# Mutating a nanobody against RsfS

The target is RsfS, a ribosomal silencing factor from Chloroflexota. Its site spans strands, helices and loops, mixing aromatic and aliphatic side chains with charged ones. All structures and outcomes here are computed predictions; none comes from an experiment.

Target sequence: MSTIKNYTERIEEGAKLAFDRAEEMQAQSIGHYVLTEEPKFADHFIILTVDSPRLMRAVSEEIKNALKKIQLNIHHEEGDRSSGWVLLDYGDLIIHVFAEEYREFYEIDSLLKDKGDLRGFIP

Starting nanobody: QVQLQESGGGLVQAGGSLRLSCAASGNTSSILFRGWYRQAPGKEREFVAGIIYRVTLYADSVKGRFTISRDNAKNTVYLQMNSLKPEDTAVYYCAAYRASEGREYWGQGTQVTVSS

Structure prediction before any mutation:
């Protein structure tokens, strides 16, 4: 049996891993969206909310560490622990970490519901 | 550290079109959001359209009529408004969020008036 996973399989595994680790660390309003409309820039989006800068940093770092272990290297990152919004870009997987006020203000859930399918959600 | 300047507002008849522009200057690195809000007299400011990273979104009230786009070389975001209705009358503000600062930036607003 091959132990080498193709890119699409690693992205799917990465999305599930990010979702699960956010839940384990008690992030809130965790959503997993898969885009179905063309043209698309990424297949998978993970959106999650944190209630403190410390949790924002901790969740972001844990996700990066976990995805590195499955050979998903980050392409680009924006924001830091003092911002209300951190973006982790893995190409076909995009992860948004929000403080609550920023998530509601930018209405990103409405965007993703229009362009794709909700795969999983934890309030 | 970021300045936003709207242009393109004005008076137009119902059914008409306008194109708003929002030019950004200063340090525009780490911008995660560019978009448009509007505020009619006596109402709360409401979201119209935006670009989050690389994906566009629209308020339900403008879907199919308005189109947001950008020109990265000019650091400018556009709002093409078609099939305008009197209820679209408002001051339109462009906004940006710069992640490295955790800060929102706003333009001064441009008036759009749609007559019946």
């Amino acid at each position: 049996m091959s132990t080498i996973k193709n890119y699409t399989e690693r992205i799917e595994e990465g999305a599930k891993l990010a979702f699960d680790r956010a839940e384990e660390m008690q992030a809130q309003s965790i959503g997993h969206y898969v885009l179905t409309e063309e043209p698309k820039f990424a297949d998978h989006f993970i959106i999650l909310t944190v209630d403190s800068p410390r949790l924002m940093r901790a969740v972001s770092e844990e996700i990066k560490n976990a995805l590195k272990k499955i050979q998903l290297n980050i392409h680009h990152e924006e924001g830091d622990r003092s911002s209300g919004w951190v973006l982790l870009d893995y190409g076909d997987l995009i992860i948004h970490v929000f403080a609550e006020e920023y998530r509601e203000f930018y209405e990103i859930d409405s965007l993703l519901k229009d362009k794709g399918d909700l795969r999983g959600f934890i309030p | 550290q970021v300045q936003l300047q709207e242009s393109g507002g004005g008076l137009v008849q119902a059914g008409g079109s306008l194109r708003l522009s929002c030019a950004a200057s200063g340090n525009t690195s780490s911008i995660l959001f560019r978009g448009w809000y509007r505020q009619a007299p006596g109402k709360e400011r409401e979201f119209v359209a935006g670009i989050i990273y690389r994906v566009t979104l629209y308020a339900d009230s403008v879907k199919g009529r308005f189109t947001i786009s950008r020109d990265n070389a000019k650091n400018t975001v556009y709002l093409q408004m078609n099939s305008l209705k009197p209820e679209d009358t408002a001051v339109y503000y462009c906004a940006a969020y710069r992640a490295s600062e955790g800060r929102e930036y706003w333009g001064q607003g441009t008036q759009v008036t749609v007559s019946s």

Numbering runs sequentially along each chain and follows no antibody scheme. Target residues are always marked as such, and all others belong to the nanobody. Each mutant is built on the running best, initially the starting nanobody, and compared with it.

## Mutant 1: F33L

F33 in CDR1 rests against target W85 and Y106. Can leucine, also hydrophobic, take its place?

Result: The mutation is a predicted loss and is dropped. No reliable pose emerges, but leucine may lack the flat surface that suits these aromatic neighbours.

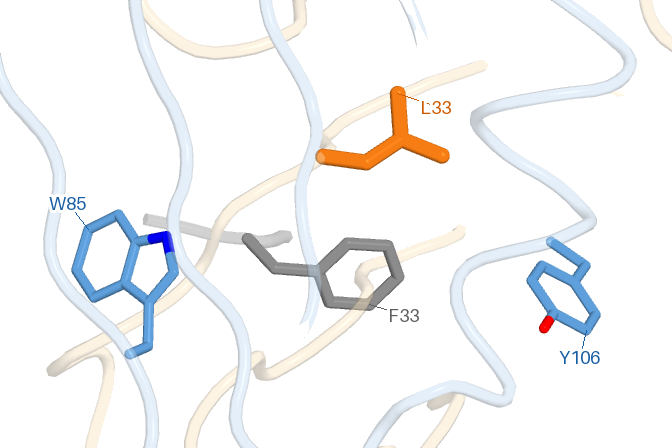
F33L beside target W85 and Y106, with the old side chain gray, the new one orange and target residues blue. The close-ups each come from a single predicted structure, whose polar contacts are dashed; the text follows the consensus of the predictions, so the two can differ.

## Mutant 2: Y97S

Y97 in CDR3 also contacts target W85. What happens when serine keeps a hydroxyl but removes the ring?

Result: This mutant underperforms in silico and is set aside. Its placement is uncertain, so the loss of ring packing is only a likely cause.

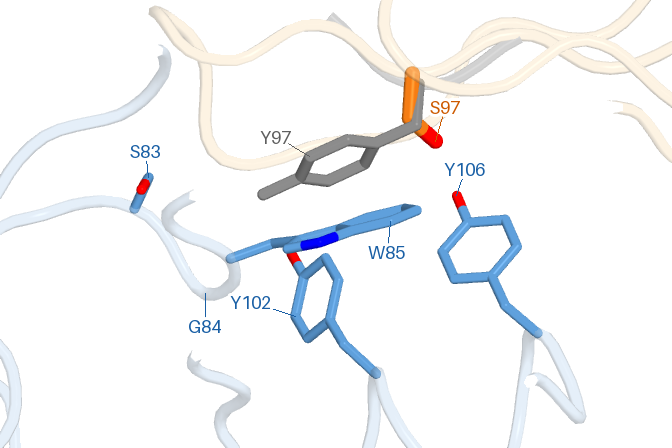
Y97S laid onto the earlier design's pose, near target W85, Y102 and Y106.

## Mutant 3: F33K

How does a flexible, positively charged lysine fare where F33 meets target W85 and Y106?

Result: Lysine brings a predicted loss, and the starting design remains the running best. There is no dependable pose, though trading a ring for a partly buried charge is plausibly costly.

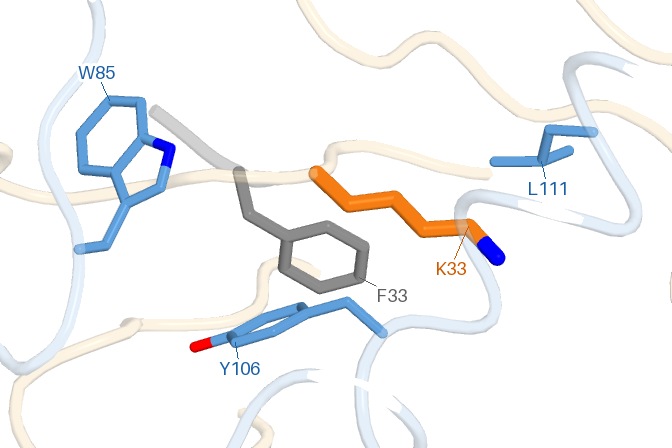
F33K with target W85, Y106 and L111.

## Mutant 4: V55E and Y97F

V55 in CDR2 touches target F45, while Y97 lies against target W85. What follows from adding a carboxylate at the first position and removing a hydroxyl at the second?

Result: The pair gives a large predicted gain and becomes the running best. In a shifted pose, E55 contacts target K40 and F45, hydrogen-bonds to the backbone of target F41 and A42, and forms a salt bridge with target K115. F97 meets target W85, Y102 and Y106.

Elsewhere, the backbones of T56 and A99 gain hydrogen bonds to target K115 and S83, respectively, while R54 loses its salt bridge to target D89. The glutamate probably anchors the target loop, but this comparison cannot divide the credit between the mutations.

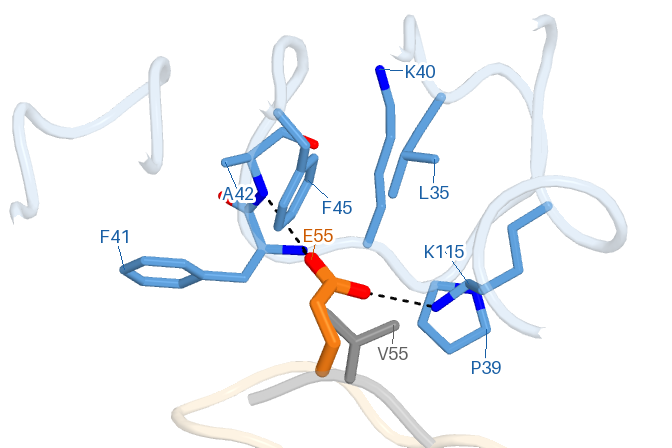
V55E among target K40, F41, A42, F45 and K115.

## Mutant 5: R54H and A99P

R54 in CDR2 now leans on target F41. A99 in CDR3 touches target E78 and bonds through its backbone to target S83. How do a shorter histidine and a rigid proline compare?

Result: They underperform by a wide margin in silico, and neither is kept. H54 still touches target F41. P99 retains the backbone bond and contacts target W85 instead of E78, while T56 loses its bond to target K115. That loss or strain from proline may contribute.

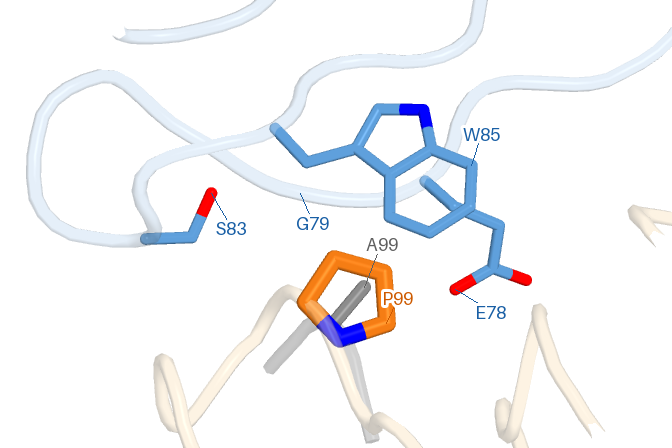
A99P near target E78, S83 and W85.

## Mutant 6: S30Q and F97V

S30 in CDR1 hydrogen-bonds to target E78, and F97 sits among target W85, Y102 and Y106. What comes of lengthening the first and shrinking the second?

Result: A predicted loss leaves the running best unchanged. Q30 touches target E78 without the hydrogen bond, and V97 keeps target W85 and Y106 but misses Y102. Either change could be responsible.

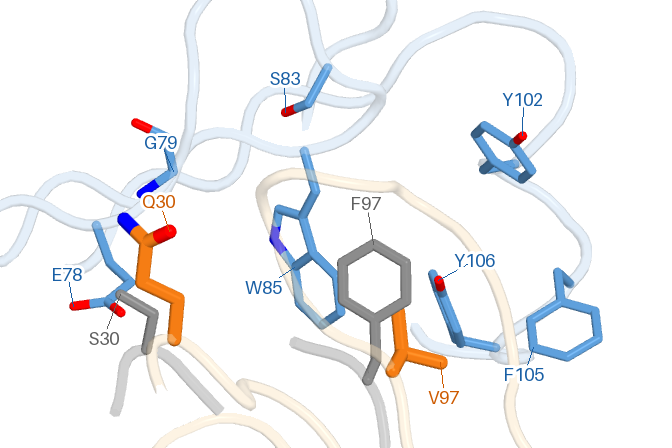
F97V and S30Q with target E78, W85, Y102 and Y106.

## Mutant 7: E55I and E104F

E55 links the backbone of target F41 and A42 to target K115, and E104 in CDR3 touches target F105. What if both acids become hydrophobic?

Result: The predicted loss is large, and the pair is discarded. I55 contacts only target F45, while F104 reaches target Y102 and F105. R54 regains its salt bridge, but T56 loses its bond to target K115 and framework F47 leaves target L111. Removing the polar bonds of E55 is a likely cost, although its share is not isolated.

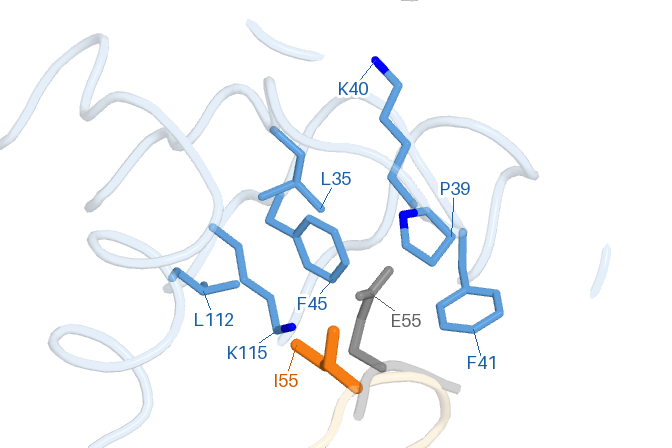
E55I beside target K40, F41, F45 and K115.

## Mutant 8: F33I

In the running best, F33 still lies against target W85 and Y106. Does branched isoleucine suit that space?

Result: It underperforms heavily in silico, so F33 stays. I33 touches the same partners, and A99 gains contact with target W85. However, S30 loses its bond to target E78, L32 leaves target L87, and framework Y37 leaves target F105. The ring seems to help seat the surrounding interface.

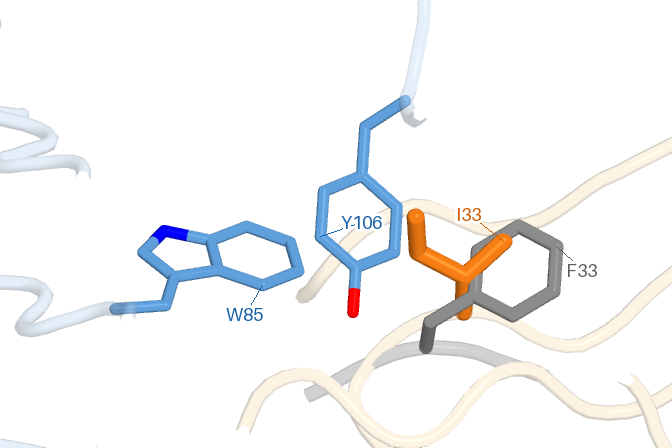
F33I against target W85 and Y106.

## Mutant 9: E101D

E101 in CDR3 makes no lasting contact with the target. Does it matter if the side chain shortens but keeps its charge?

Result: The prediction is essentially unchanged, and E101 is retained. D101 also lacks a steady partner, which probably explains the tolerance.

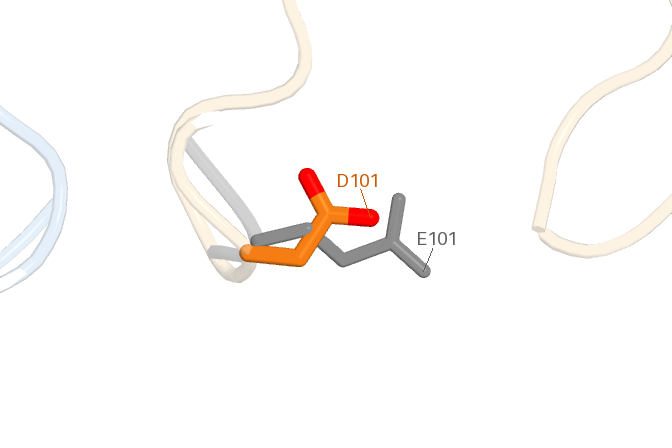
E101D, with no target residue near enough to be drawn.

## Mutant 10: E55I

E55 contacts target K40 and F45, besides bonding to the target's loop backbone and K115. What does isoleucine do on its own?

Result: Alone, it is a predicted loss and is not carried forward. I55 touches target L35, F45 and K115, and the salt bridge from R54 to target D89 returns. These apparently cannot replace the carboxylate's bonds. The larger loss in mutant 7 suggests that E104F adds a cost there.

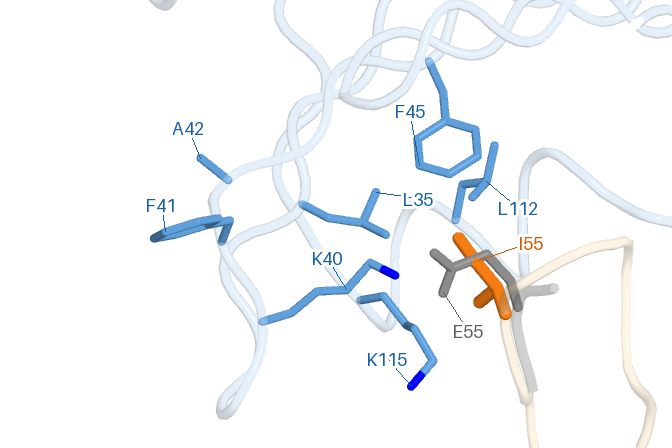
E55I with target L35, F41, A42, F45 and K115.

## Mutant 11: I52T and G102E

I52 in CDR2 contacts target W85 and I108. The backbone of G102 in CDR3 hydrogen-bonds to target Y102. How do polar side chains fare at these positions?

Result: Together they produce a large predicted loss and are dropped. The complex cannot be placed with confidence. Threonine may weaken hydrophobic packing, or glutamate may disturb a loop shape that glycine allows.

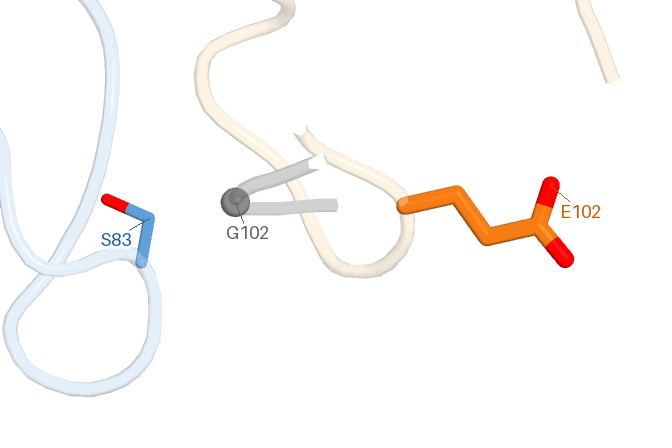
G102E laid onto the earlier design's pose, near target S83.

## Mutant 12: F33Y

F33 presents a bare ring to target W85 and Y106. What does adding a hydroxyl change?

Result: The mutant performs about equally in silico, and the running best keeps F33. Y33 holds both contacts. Since leucine, lysine and isoleucine all underperform, an aromatic ring appears to be what this position needs.

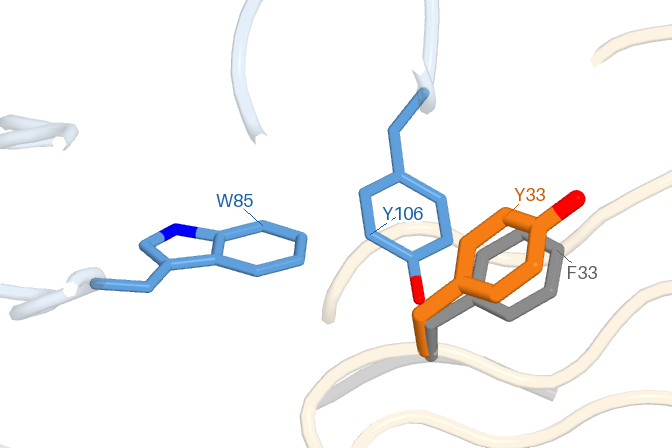
F33Y beside target W85 and Y106.

## Mutant 13: L32R and R54T

L32 in CDR1 lies across target E78, W85 and L87, while R54 touches target F41. What happens when one arginine is introduced near the target's acid and another gives way to threonine?

Result: The mutant underperforms sharply in silico and is set aside. Without a trustworthy pose, contacts cannot explain why. R32 may fit poorly against the hydrophobic part of its site, and T54 may be too short to reach its partner.

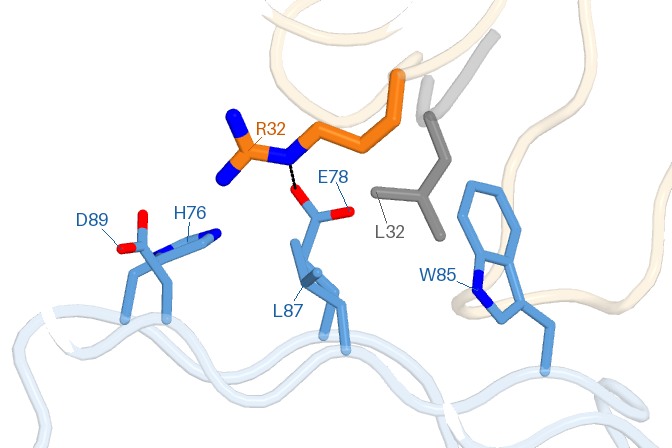
L32R near target E78, W85, L87 and D89.

## Mutant 14: I52F

I52 sits against target W85 and I108. How does a larger, aromatic side chain fare here?

Result: It strongly outperforms the running best in silico and takes over that role. F52 keeps both contacts and adds target Y106 and L111. L57 gains target L112, and framework K63 hydrogen-bonds to the backbone of target D114, though A99 loses its bond to target S83. The ring probably fills hydrophobic space between strand and helix that isoleucine leaves open.

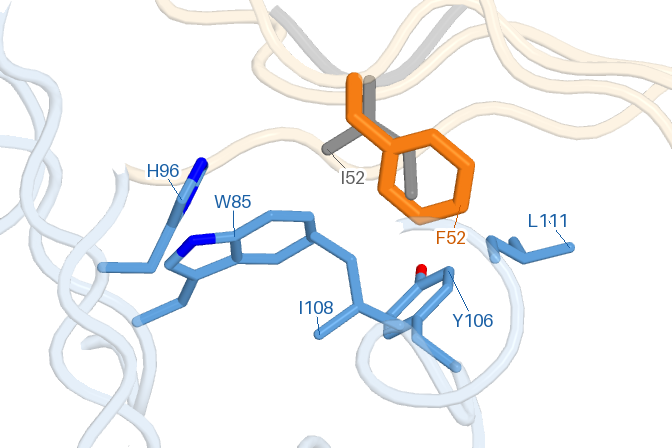
I52F among target W85, Y106, I108 and L111.

## Mutant 15: F52V and Y58A

F52 spans target W85, Y106, I108 and L111, whereas Y58 in CDR2 only grazes target L111. Can both be made smaller?

Result: A large predicted loss follows, so both rings stay. V52 reaches only target W85 and I108, L57 loses target L112, and A58 remains marginal. This largely undoes the packing gained with F52, which points to position 52, although Y58A may also contribute.

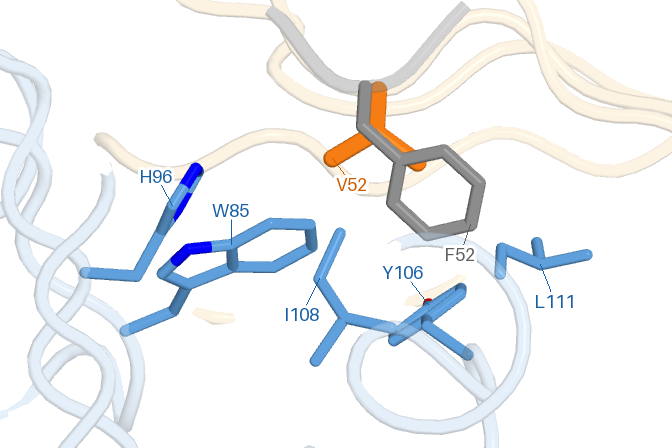
F52V with target W85, Y106, I108 and L111.

## Mutant 16: L32Y

L32 contacts target E78, W85 and L87. What does an aromatic ring do at this aliphatic position?

Result: Tyrosine causes a large predicted loss and is not kept. The pose shifts, placing Y32 against target W85 and F98. F52 gains target I47, H96 and F98, but F33 loses target W85 and Y106, and Y37 loses target F105. The added bulk seems to push the nanobody away from its established contacts.

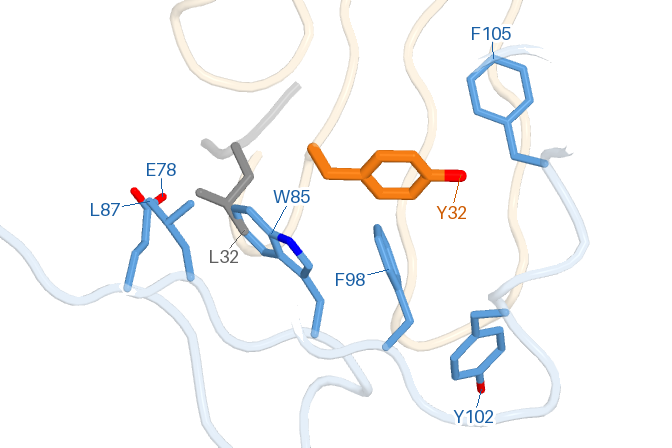
L32Y near target E78, W85, L87 and F98.

## Mutant 17: Y53F and L57I

In CDR2, Y53 contacts target F41, H76, L87 and I94 and hydrogen-bonds to target D89. L57 rests on target L111 and L112. What is the effect of two conservative mutations?

Result: The pair underperforms markedly in silico and is dropped. In a shifted pose, F53 meets target F45, L87, I94 and H96, and I57 meets target L111, D114 and K115. CDR1 finds new contacts, but L32 loses target E78 and L87, and F33 loses target W85. The missing hydroxyl may release an anchor, though altered branching at position 57 could also matter.

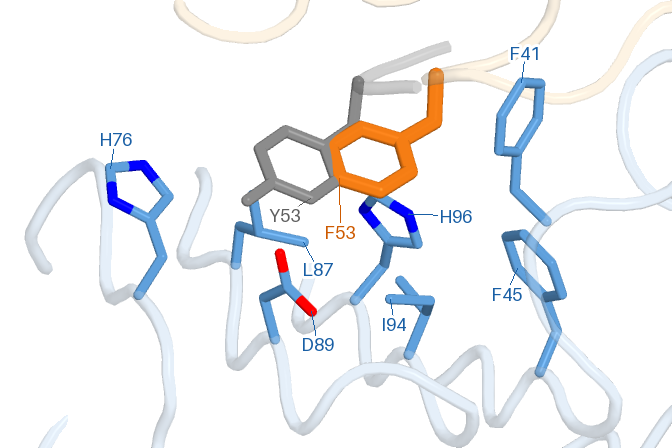
Y53F with target F45, L87, D89, I94 and H96.

## The final design

The overall best is mutant 14, which carries I52F, V55E and Y97F. It shows a large predicted gain over the start, and its interface is modelled with confidence.

Final nanobody: QVQLQESGGGLVQAGGSLRLSCAASGNTSSILFRGWYRQAPGKEREFVAGIFYRETLYADSVKGRFTISRDNAKNTVYLQMNSLKPEDTAVYYCAAFRASEGREYWGQGTQVTVSS

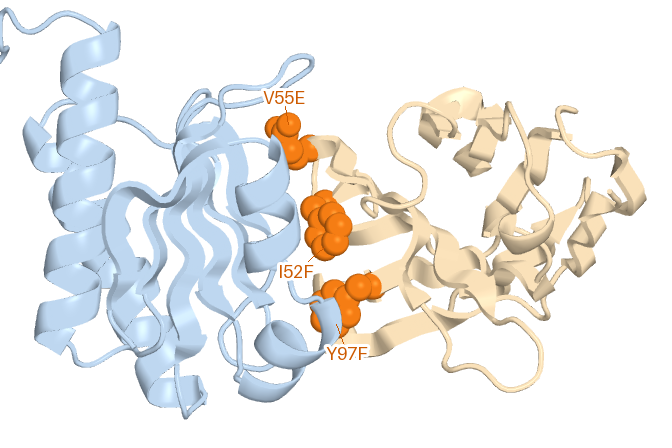
The whole final complex, with the target pale blue, the nanobody pale orange and side chains that differ from the start as orange spheres.

## What RsfS wants from a binder

The predictions favor aromatic rings around target W85: phenylalanine at 52, phenylalanine or tyrosine at 33, and a ring at 97, where the benefit of phenylalanine over tyrosine is not isolated. At 55 they favor glutamate, which can bond to both the target's loop backbone and its K115. At 32, leucine is preferred to bulkier tyrosine.

Paired mutations give less direct support for keeping S30 and Y53, whose hydroxyls bond to target E78 and D89, and L57 against target L111 and L112. Position 101 tolerates either acid.

The predictions disfavor removing the central rings, making position 55 hydrophobic, or crowding position 32. Extra bulk appears useful where it extends the packing while leaving the neighbouring anchors in place.